Designing a minibinder against a STY0301 family protein from the Telluria group

Target sequence: MRANLMLAAVLTAQSHAADVDQLNCPPSVPITMAPEGVSALQEWRVEGSRVLYLNSATPIAGPPEQHGDLAEYTSRRGKNTWSYTYNLQRDFPDGKWLECGYGTHNQLTLSRRMPDAIKACTFLYKRGEKAGQFDVKIDCR

Starting binder, 63 residues: MAVRILSPLPDGSKAVTYEEDDGEEVTEVHRYYPDDPVSIDERVRREAERVAEELGLPVVYDD

In silico complex, binder last:
Amino acid sequence: MRANLMLAAVLTAQSHAADVDQLNCPPSVPITMAPEGVSALQEWRVEGSRVLYLNSATPIAGPPEQHGDLAEYTSRRGKNTWSYTYNLQRDFPDGKWLECGYGTHNQLTLSRRMPDAIKACTFLYKRGEKAGQFDVKIDCR
Amino acid sequence: MAVRILSPLPDGSKAVTYEEDDGEEVTEVHRYYPDDPVSIDERVRREAERVAEELGLPVVYDD
């Protein structure tokens, strides 16, 4: 009885803080871009992007194929920065996921599951060094 | 200079928008849920009044 109470309290504390400190989107992703039907284009030279830069970061409900966009947030617009804060205390039966979008139209996304214990996340944006690049700081609690 | 409650978005959601003392513009998007026992109008009114009291601003409804 006493050991179970201590273990339960310790387990709760262990799952709370350490998992949130490692949430980051990669700042860019290397790609190979080529049109389909290159043989029909043989008189044309093809040149495509070799890298896509981070454009957005957002939490989603469930894995990316479920398209679980979250509609409730608070946006803040400052002079050189802007941010979005999401309340994640609701029930997420297929998990809470981080979705990182790349390219100016989010042509490619990387997604990973976040710890279930996260209760809120703020995504703080500023312009990066390259055109069309954003730096996004992710702060979850 | 006011906490504004914006009229319904296409899905019935509402927004509360205001400017903080440092010039930061804030928009809170509140989702409409048809089975919520507290109406969206009541939720956004309570939130707008909370912010207005904190910032010393009036509440304005977007007509």
């Amino acid at each position: 009885m006493r050991a179970n109470l201590m273990l339960a309290a310790v387990l709760t504390a262990q799952s709370h803080a350490a998992d949130v400190d490692q949430l980051n989107c990669p700042p860019s992703v290397p790609i190979t871009m080529a049109p389909e039907g290159v043989s029909a284009l043989q008189e044309w030279r093809v040149e495509g992007s070799r890298v896509l830069y981070l454009n957005s970061a957002t939490p989603i409900a469930g894995p990316p194929e479920q398209h679980g966009d979250l509609a409730e947030y608070t946006s803040r617009r400052g002079k050189n920065t802007w941010s979005y804060t999401y309340n994640l205390q609701r029930d997420f039966p297929d998990g809470k996921w981080l979705e990182c979008g790349y390219g100016t139209h989010n042509q490619l996304t990387l997604s990973r599951r976040m710890p279930d214990a996260i209760k809120a996340c703020t995504f703080l944006y500023k312009r990066g060094e390259k055109a069309g690049q954003f730096d996004v700081k992710i702060d979850c609690r | 200079m006011a906490v504004r409650i914006l009229s319904p978005l296409p899905d019935g959601s509402k927004a509360v928008t205001y400017e903080e003392d440092d010039g930061e513009e804030v928009t809170e998007v509140h989702r409409y849920y048809p089975d919520d026992p507290v109406s969206i109008d009541e939720r956004v009114r309570r939130e707008a009044e909370r912010v207005a009291e904190e910032l010393g601003l009036p509440v304005v409804y977007d007509d």

All structures here are computed, and each mutation's effect is inferred from those predictions rather than measured.

Mutant 1. Relative to the starting binder, the first parent, would Glu20Tyr + Arg31Tyr + Arg43Lys be expected to raise or lower binding? Result: Lower it sharply, most likely. In the parent, binder Glu20 forms a salt bridge with target Arg76, Arg31 lies against target Ala71 and Glu72, and helix residue Arg43 pairs with Glu72. The mutant has no reliable docked position, and the loss cannot be assigned to any one mutation.

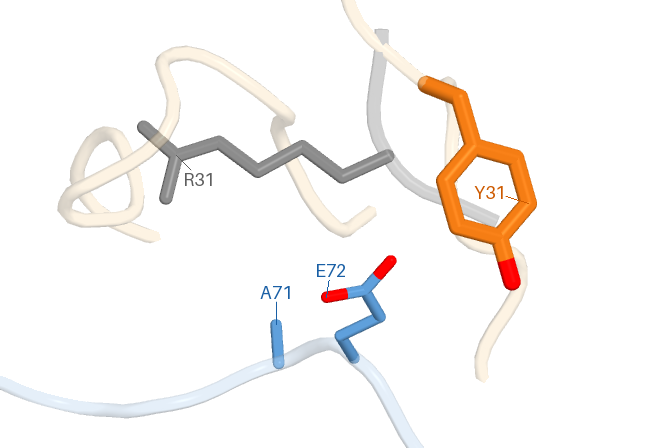
Arg31Tyr near target Ala71 and Glu72, with the old side chain gray, the new one orange and target residues blue. Dashes in these pictures mark polar contacts in a single prediction; the discussion ignores those that don't recur across predictions.

Mutant 2. How does Glu25Pro affect complex formation? Result: It is predicted to be strongly disfavoured. Glu25, in the binder's third strand, hydrogen-bonds backbone to backbone with target Arg77. Proline lacks an amide hydrogen and fits poorly in strands, so it probably disrupts this pairing.

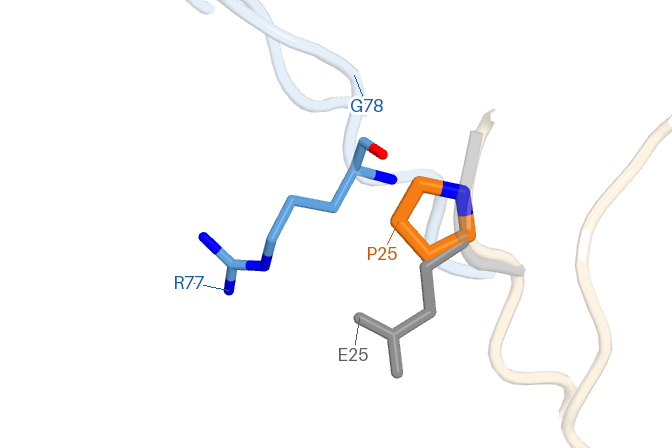
Glu25Pro overlaid on the parent's pose, with target Arg77 and Gly78.

Mutant 3. Is binding lost with Glu24Ser + Glu25Phe + Val26Leu? Result: Yes, predicted binding declines steeply. Binder Glu24 forms a salt bridge with target Arg76, Val26 rests against that arginine, and Glu25 pairs with the target backbone between them. Removing the charge while enlarging its neighbours may spoil the fit, though the complex is too uncertain to show how.

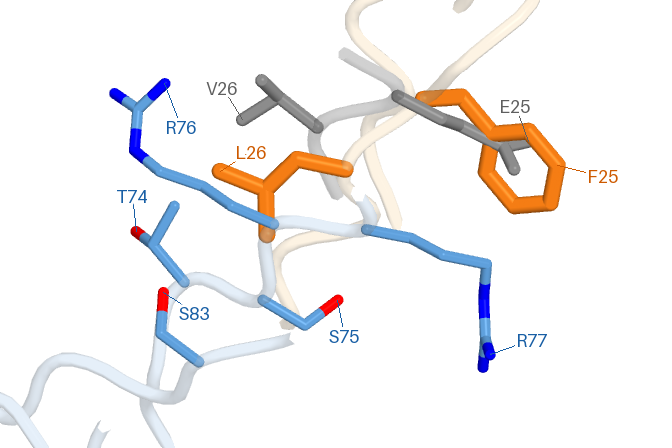
Val26Leu and Glu25Phe overlaid on the parent's pose, with target Thr74, Ser75, Arg76, Arg77 and Ser83.

Mutant 4. Is Glu20Arg + Tyr33Phe a stronger binder? Result: No, it is predicted to be much weaker. Binder position 20, in the second strand, turns positive where it paired with target Arg76, which plausibly causes repulsion. Loop residue Tyr33, which leans on target Glu72, also loses its hydroxyl, so either mutation could contribute.

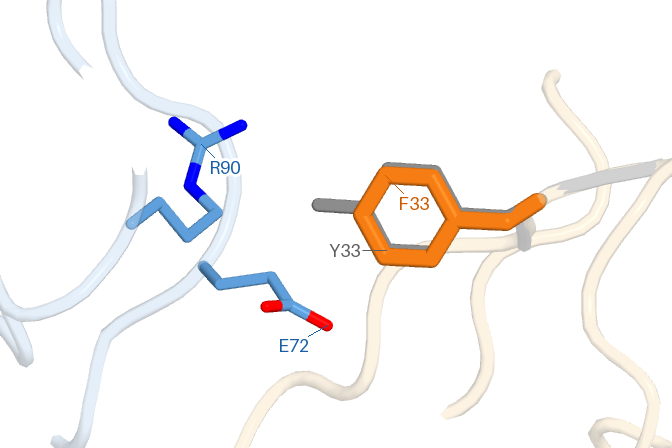
Tyr33Phe overlaid on the parent's pose, with target Glu72 and Arg90.

Mutant 5. Does Glu20Asn + Glu25Pro + His30Val do anything to binding? Result: Yes, it weakens modelled binding severely. The proline opposite target Arg77 is already very damaging alone. Little can therefore be learned about neutralising binder Glu20 or replacing His30, which only grazes target Glu72.

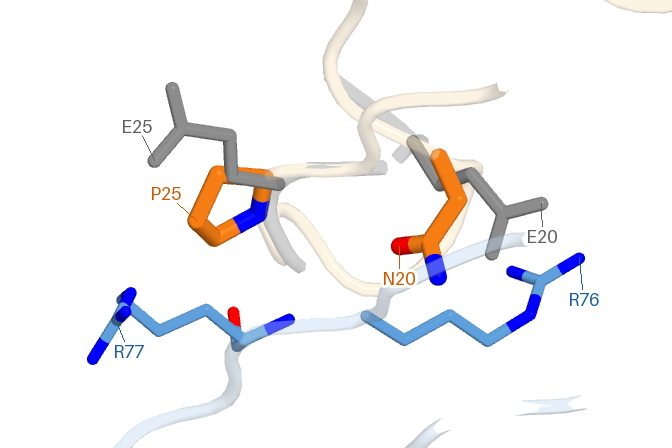
Glu25Pro and Glu20Asn overlaid on the parent's pose, with target Arg76 and Arg77.

Mutant 6. If we make Glu24Ser + Glu28Tyr + His30Leu, do we lose affinity? Result: Yes, predicted affinity falls. All three lie in the binder's third strand. Serine cannot keep the salt bridge to target Arg76, tyrosine adds bulk where Glu28 meets target Thr74, and His30 has little contact to lose. The missing charge is a plausible cause, but no dependable pose confirms it.

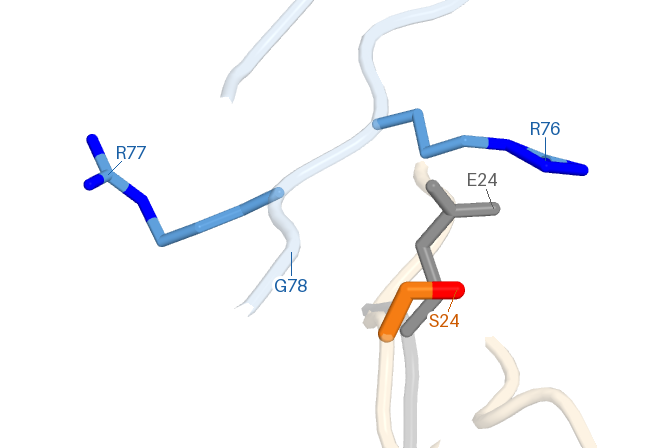
Glu24Ser, with target Arg76, Arg77 and Gly78.

Mutant 7. Would Val26His be expected to raise or lower binding? Result: Lower it greatly, most likely. Binder Val26 sits against target Arg76, and with histidine no convincing complex forms. Valine is compact, nonpolar and well suited to strands, so a larger polar ring probably fits this spot badly.

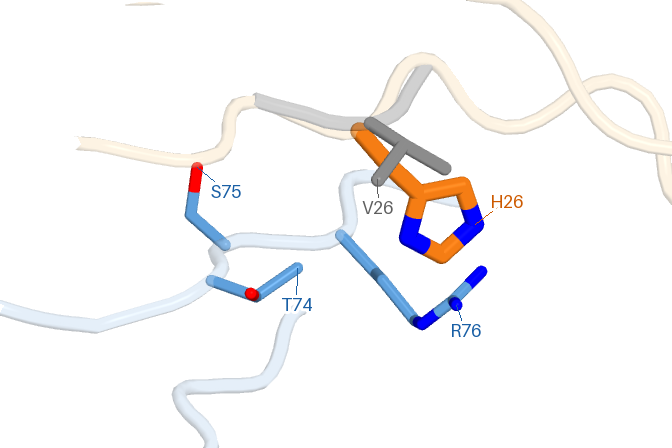
Val26His overlaid on the parent's pose, with target Thr74, Ser75 and Arg76.

Mutant 8. What does Glu20Tyr + Glu25Leu do to complex formation? Result: It is predicted to be heavily disfavoured. The binder loses Glu20's salt bridge to target Arg76 and some negative charge near Arg77. Leucine can still make backbone hydrogen bonds, however, and without a trustworthy pose the cause remains open.

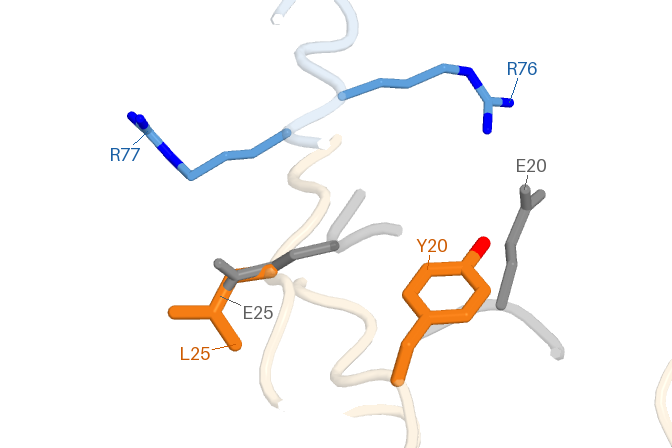
Glu25Leu and Glu20Tyr overlaid on the parent's pose, with target Arg76 and Arg77.

Mutant 9. Is binding lost with Arg31Gln? Result: No, it is predicted to improve, and this mutant becomes the parent. Like arginine, glutamine in this binder loop lies against target Ala71 and Glu72 and makes a backbone hydrogen bond with Glu72. It no longer holds a positive charge near target Arg90, and relief of that repulsion probably helps. Binder Tyr33 also gains a hydrogen bond to Glu72.

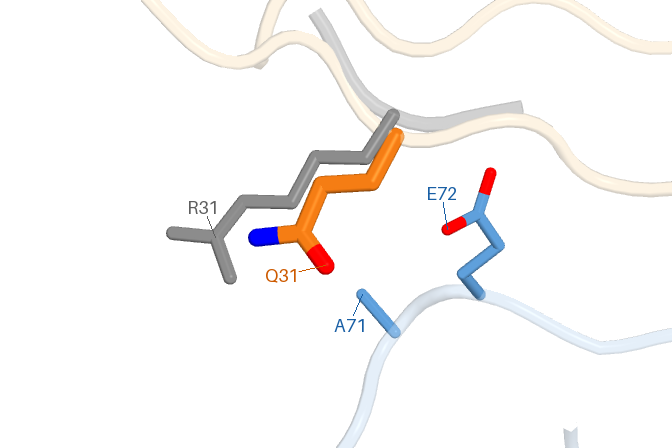
Arg31Gln, with target Ala71 and Glu72.

Mutant 10. Is Glu24Pro + Val26Gln + Thr27Met a stronger binder? Result: No, it is expected to be far weaker. In the parent, Glu24 and Val26 both touch target Arg76, and Thr27 pairs with the backbone of target Ser75. The mutant cannot be docked with confidence, perhaps because it loses a salt bridge along with two β-branched residues that favour the strand's shape.

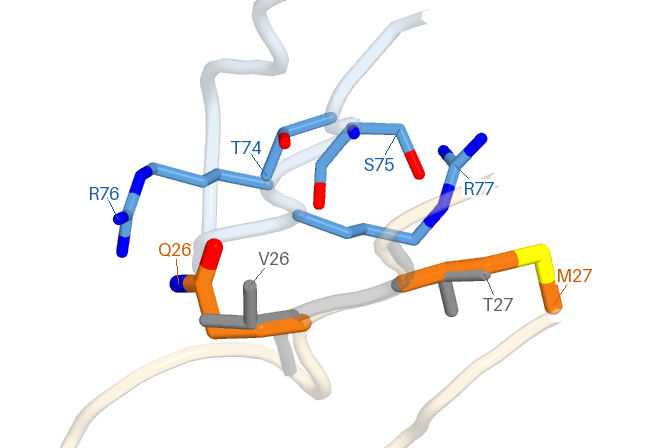
Val26Gln and Thr27Met overlaid on the parent's pose, with target Thr74, Ser75, Arg76 and Arg77.

Mutant 11. Does Val29Met do anything to binding? Result: Yes, it strengthens predicted binding and is carried forward. Both residues, in the binder's third strand, pair with the backbone of target Tyr73 and pack against that residue. The longer, flexible methionine may fit the aromatic ring better, but the unchanged contacts do not settle the reason.

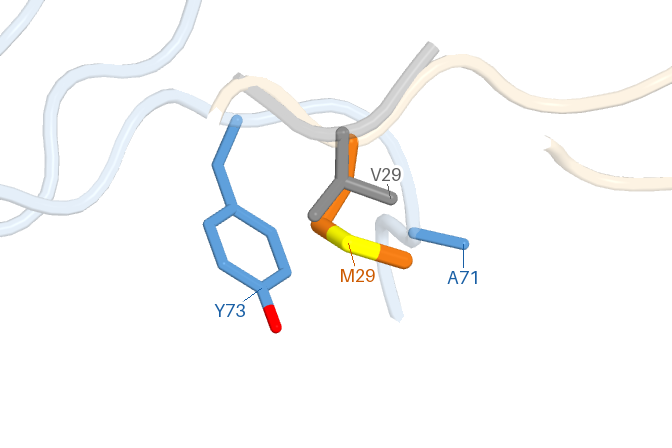
Val29Met, with target Ala71 and Tyr73.

Mutant 12. If we make Glu24Asp + Glu28Gln, do we lose affinity? Result: No, we gain it in the prediction, and both mutations pass to the parent. Binder Asp24 keeps the packing and salt bridge with target Arg76 using a shorter side chain. Gln28 still touches target Thr74, so that contact needs no charge. The contacts do not reveal which mutation helps.

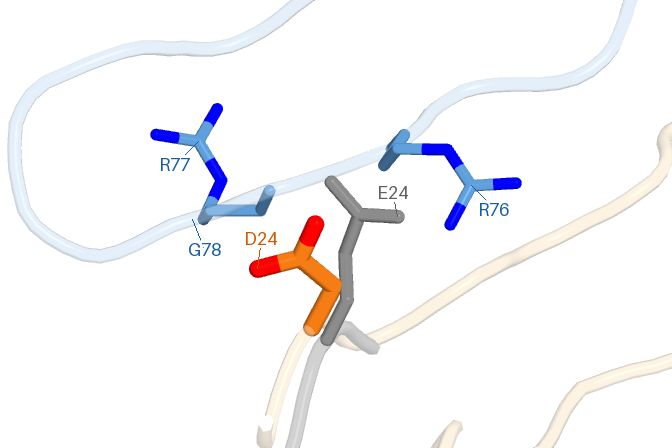
Glu24Asp, with target Arg76, Arg77 and Gly78.

Mutant 13. Would Glu25Asp + Val26Lys + Tyr33Leu be expected to raise or lower binding? Result: Lower it markedly, most likely. Lysine brings a positive charge to where Val26 meets target Arg76, and aspartate, opposite target Arg77, is a poor strand former. Leucine cannot replace the hydrogen bond that binder Tyr33 now makes with target Arg90. Any of these could explain why no well-defined complex emerges.

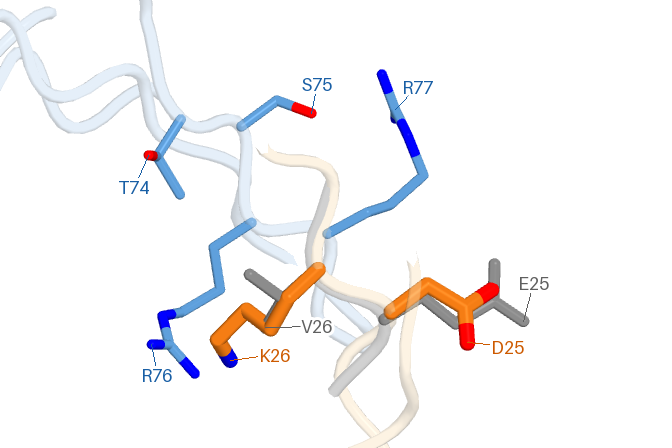
Val26Lys and Glu25Asp overlaid on the parent's pose, with target Thr74, Ser75, Arg76 and Arg77.

Mutant 14. How does Glu20Met + Glu25Ile + Val38Glu affect complex formation? Result: It is predicted to be favoured, giving a new parent. Met20 trades a salt bridge for packing against target Arg76, while binder Asp22 gains a salt bridge to that arginine and Asp24 gains contact with target Arg77. Glu20 is thus replaceable, at least in this setting. Ile25 keeps the backbone pairing with Arg77, and its β-branching may steady the strand. Loop position 38 has no lasting target contact before or after. No single mutation can take the credit.

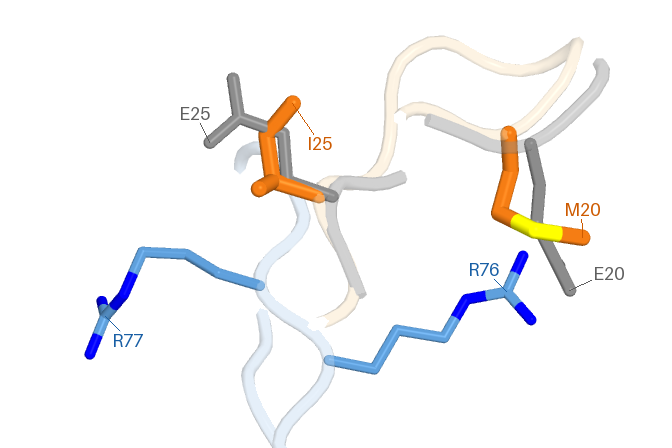
Glu25Ile and Glu20Met, with target Arg76 and Arg77.

Mutant 15. Is binding lost with Tyr61Asp? Result: No, predicted binding stays about the same, and the parent is unchanged. Neither residue at this position in the binder's fourth strand makes steady contact with the target, which fits the neutral outcome.

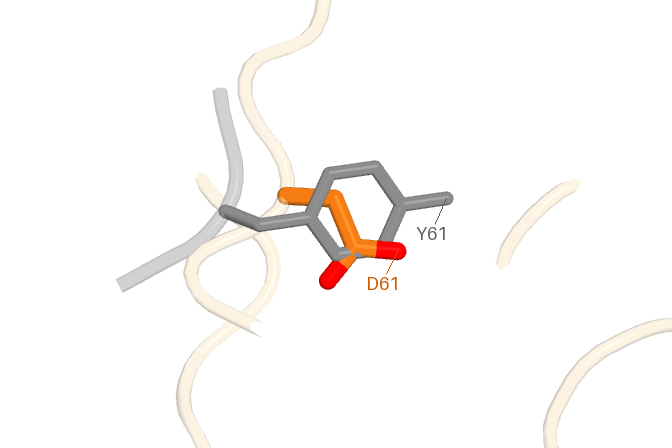
Tyr61Asp, with no target residue close enough to be drawn.

Mutant 16. Is Leu9Tyr + Ser13Asp + Tyr61Asp a stronger binder? Result: Yes, it is predicted to be stronger, and all three mutations are kept. In a binder loop, Asp13 just brushes target Ala71, where serine made no consistent contact. Positions 9 and 61 still make none. Since Tyr61Asp alone is neutral, the loop mutations probably matter, but so faint a contact does not explain the gain.

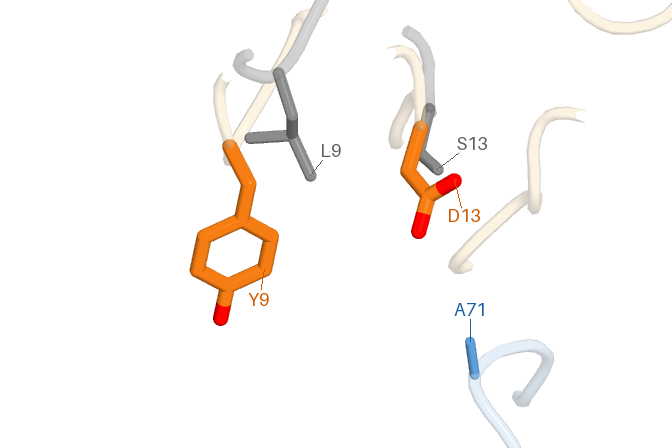
Ser13Asp and Leu9Tyr, with target Ala71.

Mutant 16 is the best design overall, with a confidently modelled interface and far better predicted binding than the start. It combines the mutations of mutants 9, 11, 12, 14 and 16.

Final sequence: MAVRILSPYPDGDKAVTYEMDDGDIVTQMHQYYPDDPESIDERVRREAERVAEELGLPVVDDD

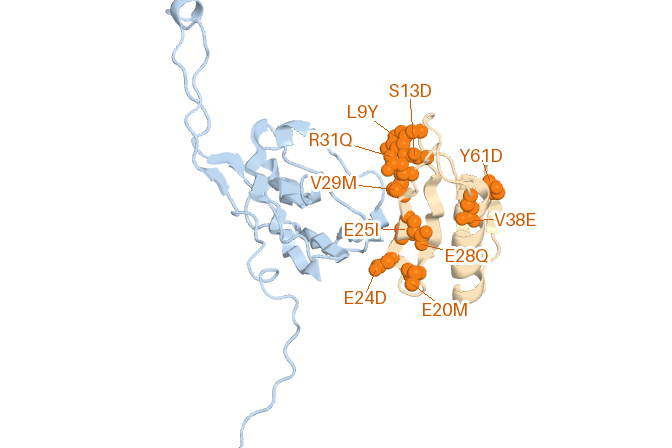
The final complex, with the target pale blue, the binder pale orange and side chains that differ from the start as orange spheres.

The predictions favour a binder that lays a strand alongside the target's, with Ile25, Thr27 and Met29 hydrogen-bonding to the backbone of target Arg77, Ser75 and Tyr73. Side chains here should suit a strand, and methionine is preferred to valine against Tyr73. Neutral Gln28 serves against target Thr74.

Around target Arg76, they favour acidic residues, here binder Asp22 and Asp24, together with compact, nonpolar Val26. At the other end, target Glu72 takes a salt bridge from binder Arg43 and packing from Tyr33 and Gln31. Position 31 does better with neutral glutamine than with arginine, probably because target Arg90 is near.

The clearest things to avoid are proline at binder position 25 and histidine at 26, each predicted to be very harmful alone. Other replacements of Val26, loss of the acid at 24, replacement of Tyr33 and added positive charge near target Arg76 also look unfavourable, though these appear only in combination with other mutations.